# Mutating a minibinder against a TusA family sulfurtransferase

The target is a bacterial sulfurtransferase of the TusA family.

Target sequence: MKFVKDIKADDTLDLVCRMCPLHLLEPGEKLACMKEGQVLEVLTDYDGALEDIPSWCEKCGQEFIGIEEDEDCYKLYIRKKKGNGDGKESVSG

Starting binder: SNAREAIDYLIDELRRPGGSVRRAVRYLKIILVMGEAETLEELAERLRGVRVSRELREMMMAAARARLARTSDPDRRRAIRRILRVVEALPN

The two are predicted to dock like this:
């Protein structure tokens, strides 16, 4: 488990109040538009994301950096890893 | 060390005058999901004697019970049950 502080994100995906639709499509779509090594910050109030996001990162080969707690939500940080191009890759998508 | 830092944040929030109930519960949920059994045992020890309101105690109990229901690892289960017992006994 990793707590983190002061992580600088390159983009933010705000899923607060999106309730049950925290499926893995939205982070994937954001990361597809990002360059390898860039960091996506995911904001959510859904407790299930604490399991779902790290599991998704492992399955898709992205790096789960860690979690920061904020007054209103969780902040989950994902680093885009090499091997998934900046949007040229999705042939079966 | 990383695990200990997460516990420090929770304990600090629980002891802070005017601390946020929701923030404390979120810290607890993070530790419950991501903590190894050793981390969870350390949390149980660090919680002893912390004062919590009835509302906060109930929320902490609910979070730990929900995690226990989803946990199959015996060592983690033992640690979570220990957390439940400690939280139930916390002073008001």

Every structure and effect described here comes from computer prediction, not from measurement.

## Arginine 23 to serine

How does this mutation in the binder's second helix fare?

Result: It is predicted to strengthen binding and becomes the baseline. Arg23 packs against target Glu69 and forms a salt bridge with it, whereas Ser23 offers a hydrogen bond. Binder Arg26 already pairs with that glutamate, so a small polar neighbor may suit it better than another long, charged one.

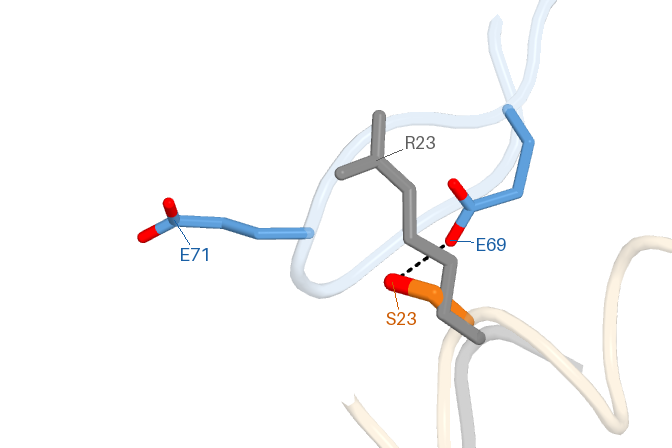
Arginine 23 to serine near target Glu69 and Glu71, with the old side chain gray, the new one orange and target residues blue. Throughout, dashed lines are the polar contacts of just the one model drawn; the text goes by what most predictions agree on, which may be fewer bonds.

## Leucine 14 to isoleucine, glutamate 42 to phenylalanine

What follows from these mutations in helices 1 and 3?

Result: The pair is expected to help and is carried forward. Neither position touches the target steadily before or after, and binder Ile30 loses contact with target Phe3. The contacts do not explain the gain.

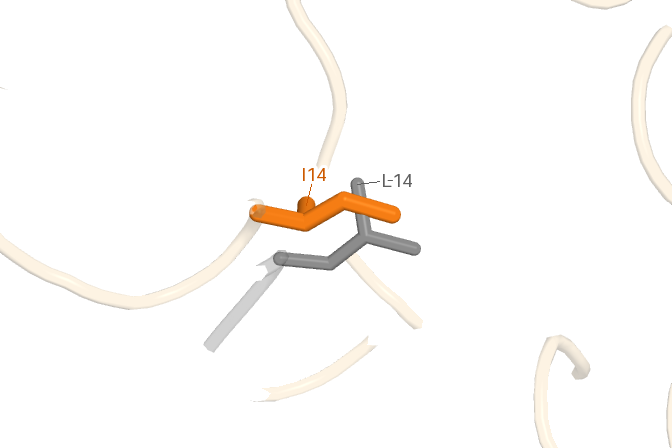
Leucine 14 to isoleucine, with no target residue near enough to draw.

## Asparagine 2 to aspartate, arginine 26 to lysine, valine 33 to alanine

What happens when the opening loop and helix 2 change together?

Result: This mutant is far less likely to bind, by the model, and is dropped. It has no reliable placement on the target. In the baseline, Arg26 bridges to target Glu69 and hydrogen-bonds to the Glu71 backbone, an arrangement that lysine, with fewer donors, may not reproduce. Asn2's hydrogen bond to target Phe3 and Val33's packing on Leu50 are also at stake.

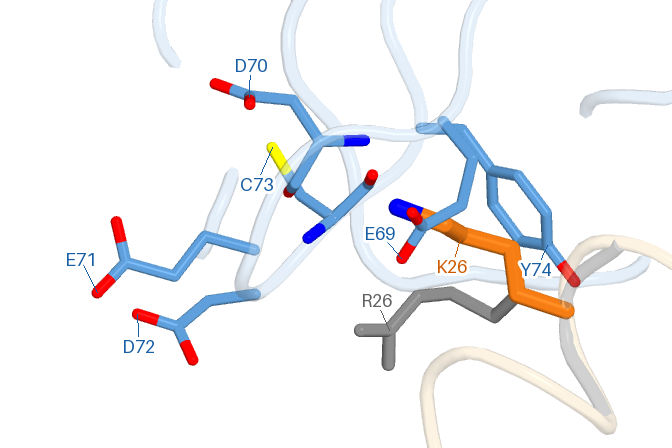
Arginine 26 to lysine, overlaid on the baseline pose beside target Glu69 through Tyr74.

## Tyrosine 9 to alanine, arginine 81 to glutamate

How do these mutations in helices 1 and 5 compare with the baseline?

Result: The mutant is expected to be a stronger binder and takes over as baseline. Tyr9 rests on target Phe3 and Lys5, Ala9 only on Phe3. Binder Ser1, Asn2 and Ala6 gain contacts with target Met1, while Ile30 leaves Glu69. Removing the ring may let the target's N-terminus settle closer, though Glu81, away from the interface, could contribute.

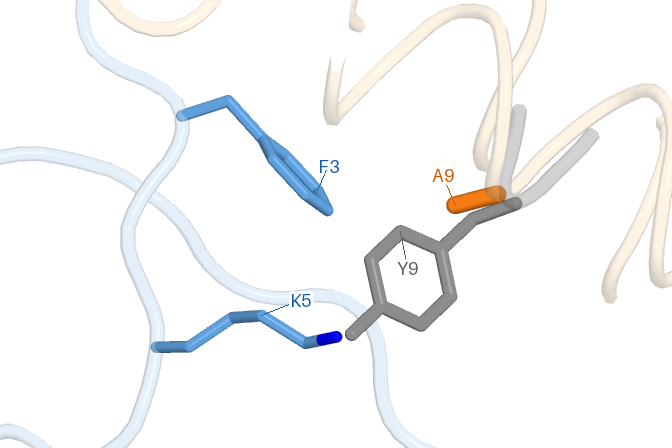
Tyrosine 9 to alanine beside target Phe3 and Lys5.

## Tyrosine 27 to leucine, alanine 64 to valine, alanine 79 to valine

What do these mutations in helices 2, 4 and 5 do?

Result: Together they are predicted to boost binding, and the baseline adopts them. Leu27 packs against target Phe3 and Glu69 as tyrosine does, perhaps more comfortably. Neither valine makes steady target contact, and binder Ser1 gives up a hydrogen bond to Met1, so the source of the gain is uncertain.

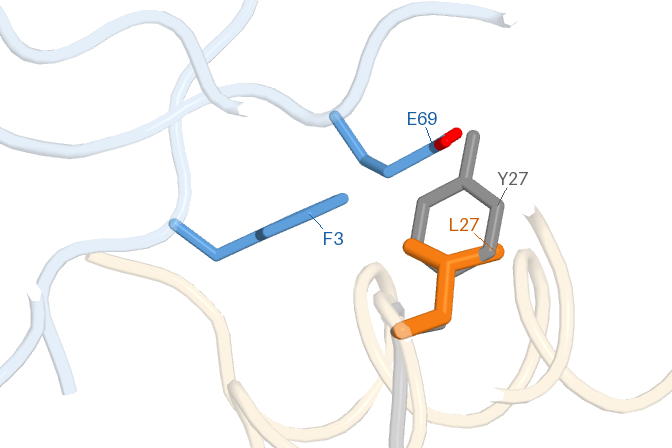
Tyrosine 27 to leucine between target Phe3 and Glu69.

## Alanine 3 to glutamine, leucine 27 to phenylalanine

How do larger side chains fare at these sites in helices 1 and 2?

Result: They are expected to hurt greatly and are not kept. Ala3 only grazes target Met1, and Gln3 has no lasting contact. Phe27 retains leucine's partners, but binder Ala6 and Ile31 lose target Met1, and Ala9 loses Phe3. The ring may displace the target's N-terminus.

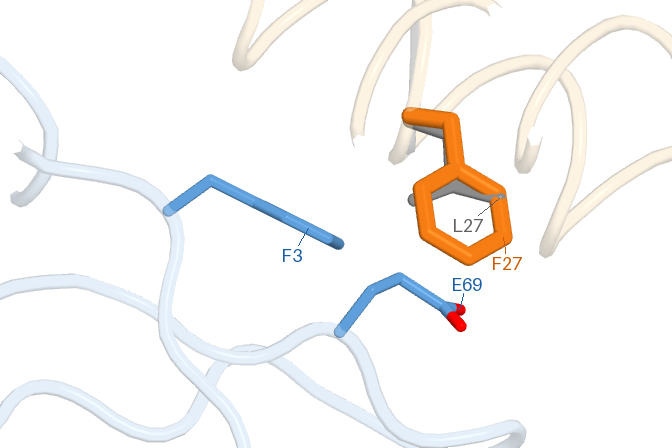
Leucine 27 to phenylalanine next to target Phe3 and Glu69.

## Serine 23 to alanine, leucine 27 to phenylalanine, methionine 34 to isoleucine

What comes of these mutations along helix 2?

Result: Binding is predicted to weaken sharply, so the baseline stands. Ala23 cannot make serine's hydrogen bond to target Glu69, and position 34 trades target Phe64 and Ile67 for Met1, Lys2 and Phe3. Binder Ala6, Ala9 and Ile31 lose the same contacts as in the previous mutant, casting suspicion on the shared Phe27 without isolating it.

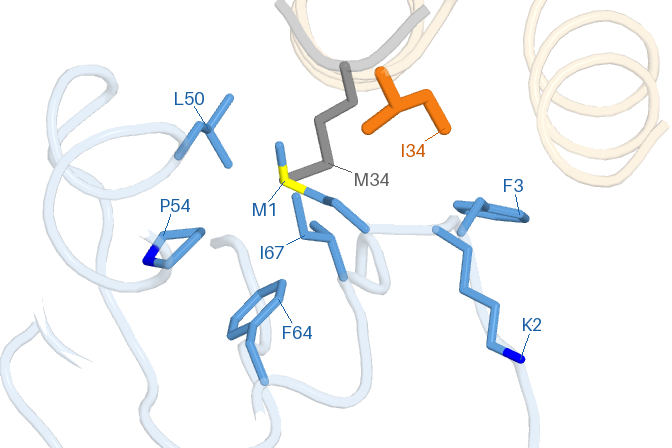
Methionine 34 to isoleucine among target residues including Met1, Phe3, Phe64 and Ile67.

## Serine 1 to aspartate

What does a negative charge do at the start of the binder's opening loop?

Result: Predicted binding is about unchanged, and Ser1 stays. Both residues hydrogen-bond to the backbone of target Met1, and binder Met34 gains contact with Lys2. Serine uses its own backbone for the bond, which may explain why its side chain is replaceable.

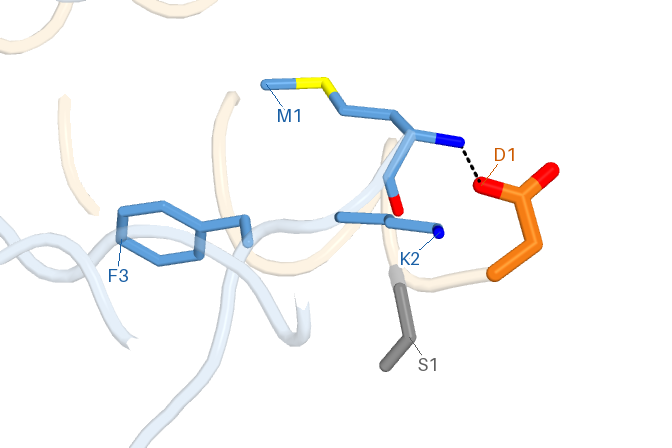
Serine 1 to aspartate near target Met1, Lys2 and Phe3.

## Alanine 6 to leucine, lysine 29 to arginine

How does this pairing in helices 1 and 2 perform?

Result: The model makes it much less likely to bind, and it is discarded. No dependable complex emerges. Baseline Ala6 lies against target Met1 and Phe3, where leucine may not fit. Lys29 forms a salt bridge with target Asp47, which arginine could in principle preserve.

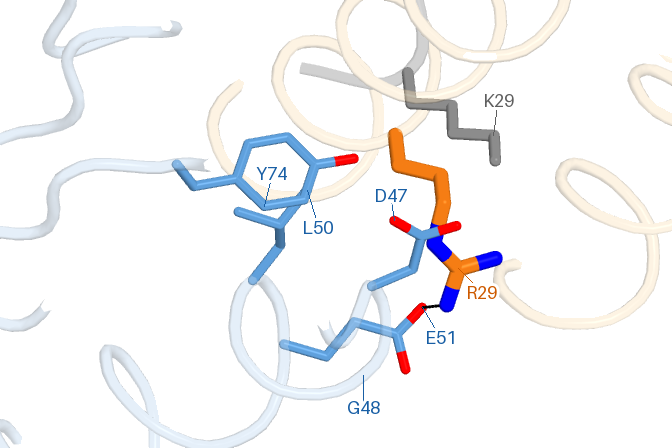
Lysine 29 to arginine near target Asp47, Leu50, Glu51 and Tyr74.

## Serine 1 to lysine, isoleucine 30 to threonine, arginine 70 to alanine

What is the effect of mutating the opening loop and helices 2 and 4?

Result: The mutant is expected to be a far weaker binder and is set aside. Its position on the target is unresolved. Baseline Ile30 nestles among target Phe3, Leu50, Ile67, Glu69 and Tyr74, a largely hydrophobic patch probably ill suited to smaller, polar threonine. Alanine also cannot make Arg70's salt bridge to target Glu51, and Lys1 adds a charge near Met1, so the cause is unclear.

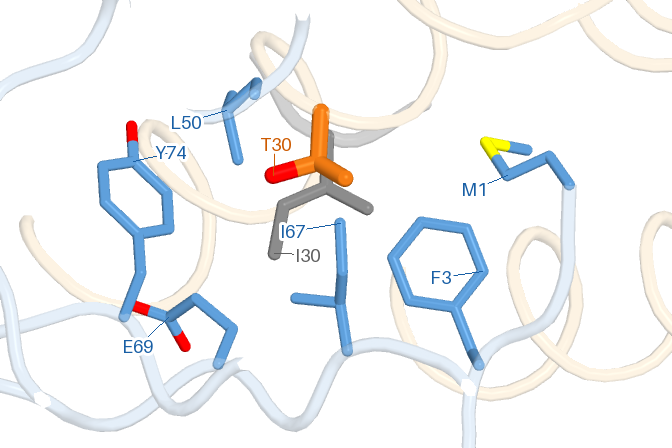
Isoleucine 30 to threonine among target Met1, Phe3, Leu50, Ile67, Glu69 and Tyr74.

## Alanine 6 to leucine

What does this helix 1 mutation do alone?

Result: It is predicted to diminish binding greatly, and Ala6 remains. Leu6 still touches target Met1 and Phe3, but binder Ala9 and Ile30 lose Phe3, and Ile31 loses Met1 while Met34 gains it. The added bulk seems to pry the target's N-terminus away, and could account for the earlier result with Arg29.

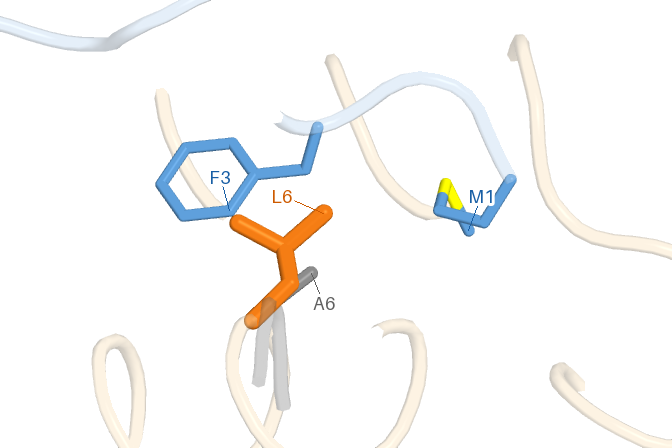
Alanine 6 to leucine against target Met1 and Phe3.

## Serine 1 to glutamate, arginine 26 to tryptophan

How do these mutations in the opening loop and helix 2 fare?

Result: They are expected to hurt badly and are left behind. The model cannot place the binder with confidence. Tryptophan lacks the charge for Arg26's salt bridge to target Glu69 and is unlikely to match its hydrogen bonds to the Asp70 and Glu71 backbone. Since position 1 tolerates aspartate, Trp26 is the likelier cause.

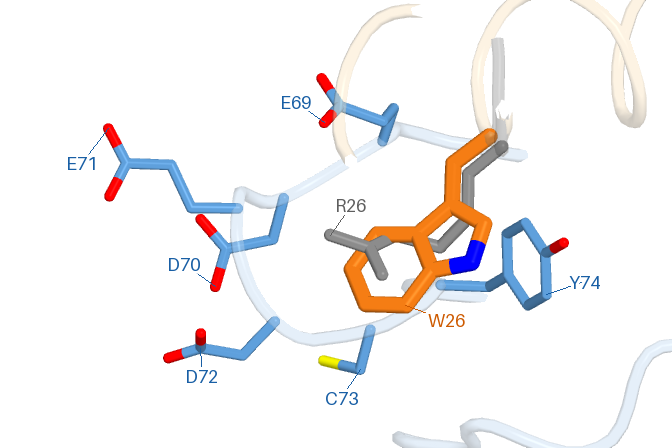
Arginine 26 to tryptophan beside target Glu69 through Tyr74.

## Asparagine 2 to phenylalanine, glutamate 5 to alanine, leucine 27 to alanine

What results from these mutations in the opening loop and helices 1 and 2?

Result: By the model, binding becomes far less likely, and the baseline holds. No convincing bound arrangement appears. Baseline Asn2 shares a backbone hydrogen bond with target Met1, and Glu5 just brushes Phe3. Alanine may leave a gap where Leu27 meets Phe3 and Glu69, but the effects cannot be separated.

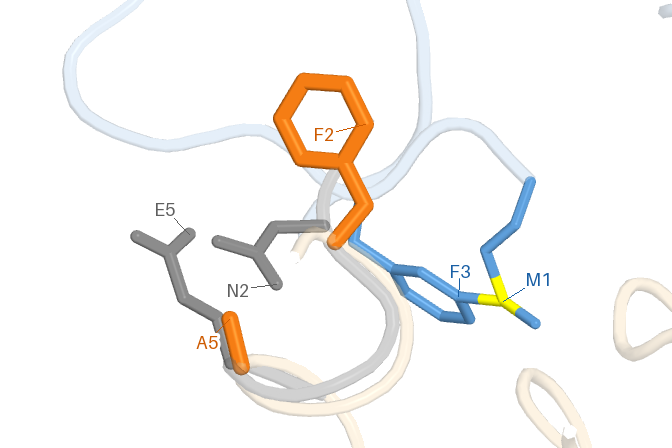
Asparagine 2 to phenylalanine and glutamate 5 to alanine near target Met1 and Phe3.

## Asparagine 2 to aspartate, arginine 67 to tyrosine

What happens with these mutations in the opening loop and helix 4?

Result: The mutant is expected to bind about as well as the baseline, which is retained. Position 2 exchanges its hydrogen bond with target Met1 for packing on Phe3, and Tyr67 loses arginine's salt bridge to Glu51. Binder Arg70 also pairs with Glu51 and may suffice.

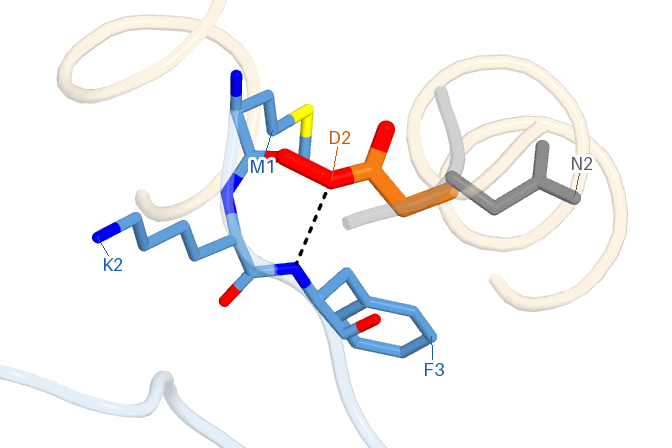
Asparagine 2 to aspartate near target Met1, Lys2 and Phe3.

## Arginine 26 to glutamine, isoleucine 30 to tyrosine

How does mutating adjacent turns of helix 2 work out?

Result: This is predicted to weaken binding severely and is not adopted. The binder finds no reliable orientation. Neutral glutamine cannot form a salt bridge with target Glu69, and tyrosine may overfill Ile30's place among Phe3, Ile67 and Tyr74. Either could be responsible.

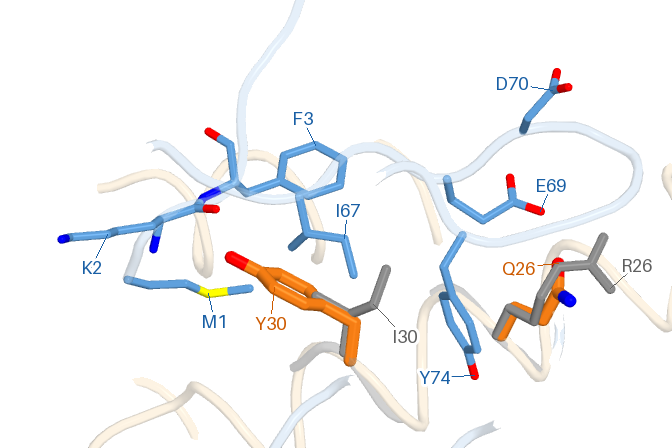
Arginine 26 to glutamine and isoleucine 30 to tyrosine, overlaid on the baseline pose near target Phe3, Ile67, Glu69 and Tyr74.

## Glutamate 5 to leucine, arginine 26 to histidine

What do these mutations in helices 1 and 2 bring?

Result: A much weaker binder is expected, so the baseline is unchanged. Position 5 skims target Phe3 either way, and binder Met34 gains Met1 and Lys2. His26 still packs on target Glu69, Asp72 and Tyr74, but loses Cys73, the salt bridge and the backbone hydrogen bonds. Packing alone apparently cannot replace arginine's polar interactions.

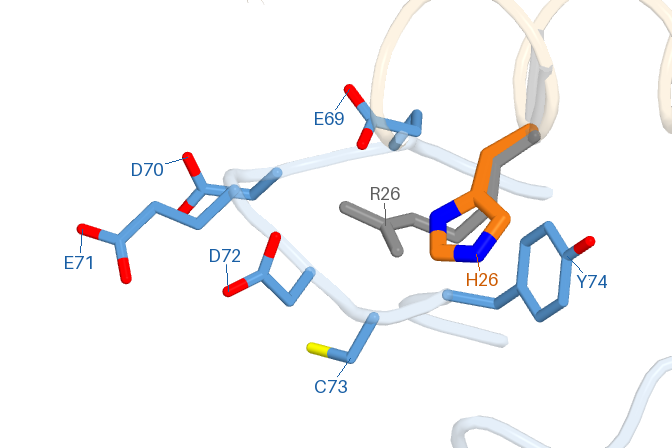
Arginine 26 to histidine beside target Glu69 through Tyr74.

## The resulting design

The best design is the baseline that introduced Leu27, Val64 and Val79, and it also carries Ala9, Ile14, Ser23, Phe42 and Glu81. It is predicted to bind far more strongly than the starting binder, with a confidently modelled interface.

Final sequence: SNAREAIDALIDEIRRPGGSVRSAVRLLKIILVMGEAETLEFLAERLRGVRVSRELREMMMAAVRARLARTSDPDRRRVIERILRVVEALPN

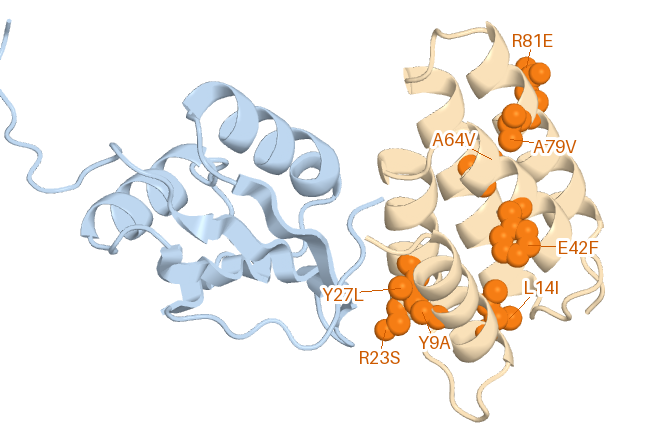
The final complex, with the target pale blue, the binder pale orange and side chains that differ from the start as orange spheres.

## What this target wants

The predictions favor an interface built on binder helix 2. Arg26 supplies charge and hydrogen bonds to target Glu69 and the adjoining loop, supported by small, polar Ser23. Medium-sized hydrophobic side chains, Leu27, Ile30, Val33 and Met34, cover target Phe3, Leu50, Phe64 and Ile67. Lys29 and Arg70 complement target Asp47 and Glu51, while Arg67 appears more dispensable. On helix 1, alanines at 6 and 9 seem to leave room for target Met1 and Phe3.

The predictions argue most directly against leucine at position 6. They also disfavor replacing Arg26 or Ile30, or putting phenylalanine or alanine at 27, although those mutations are only ever tested alongside others.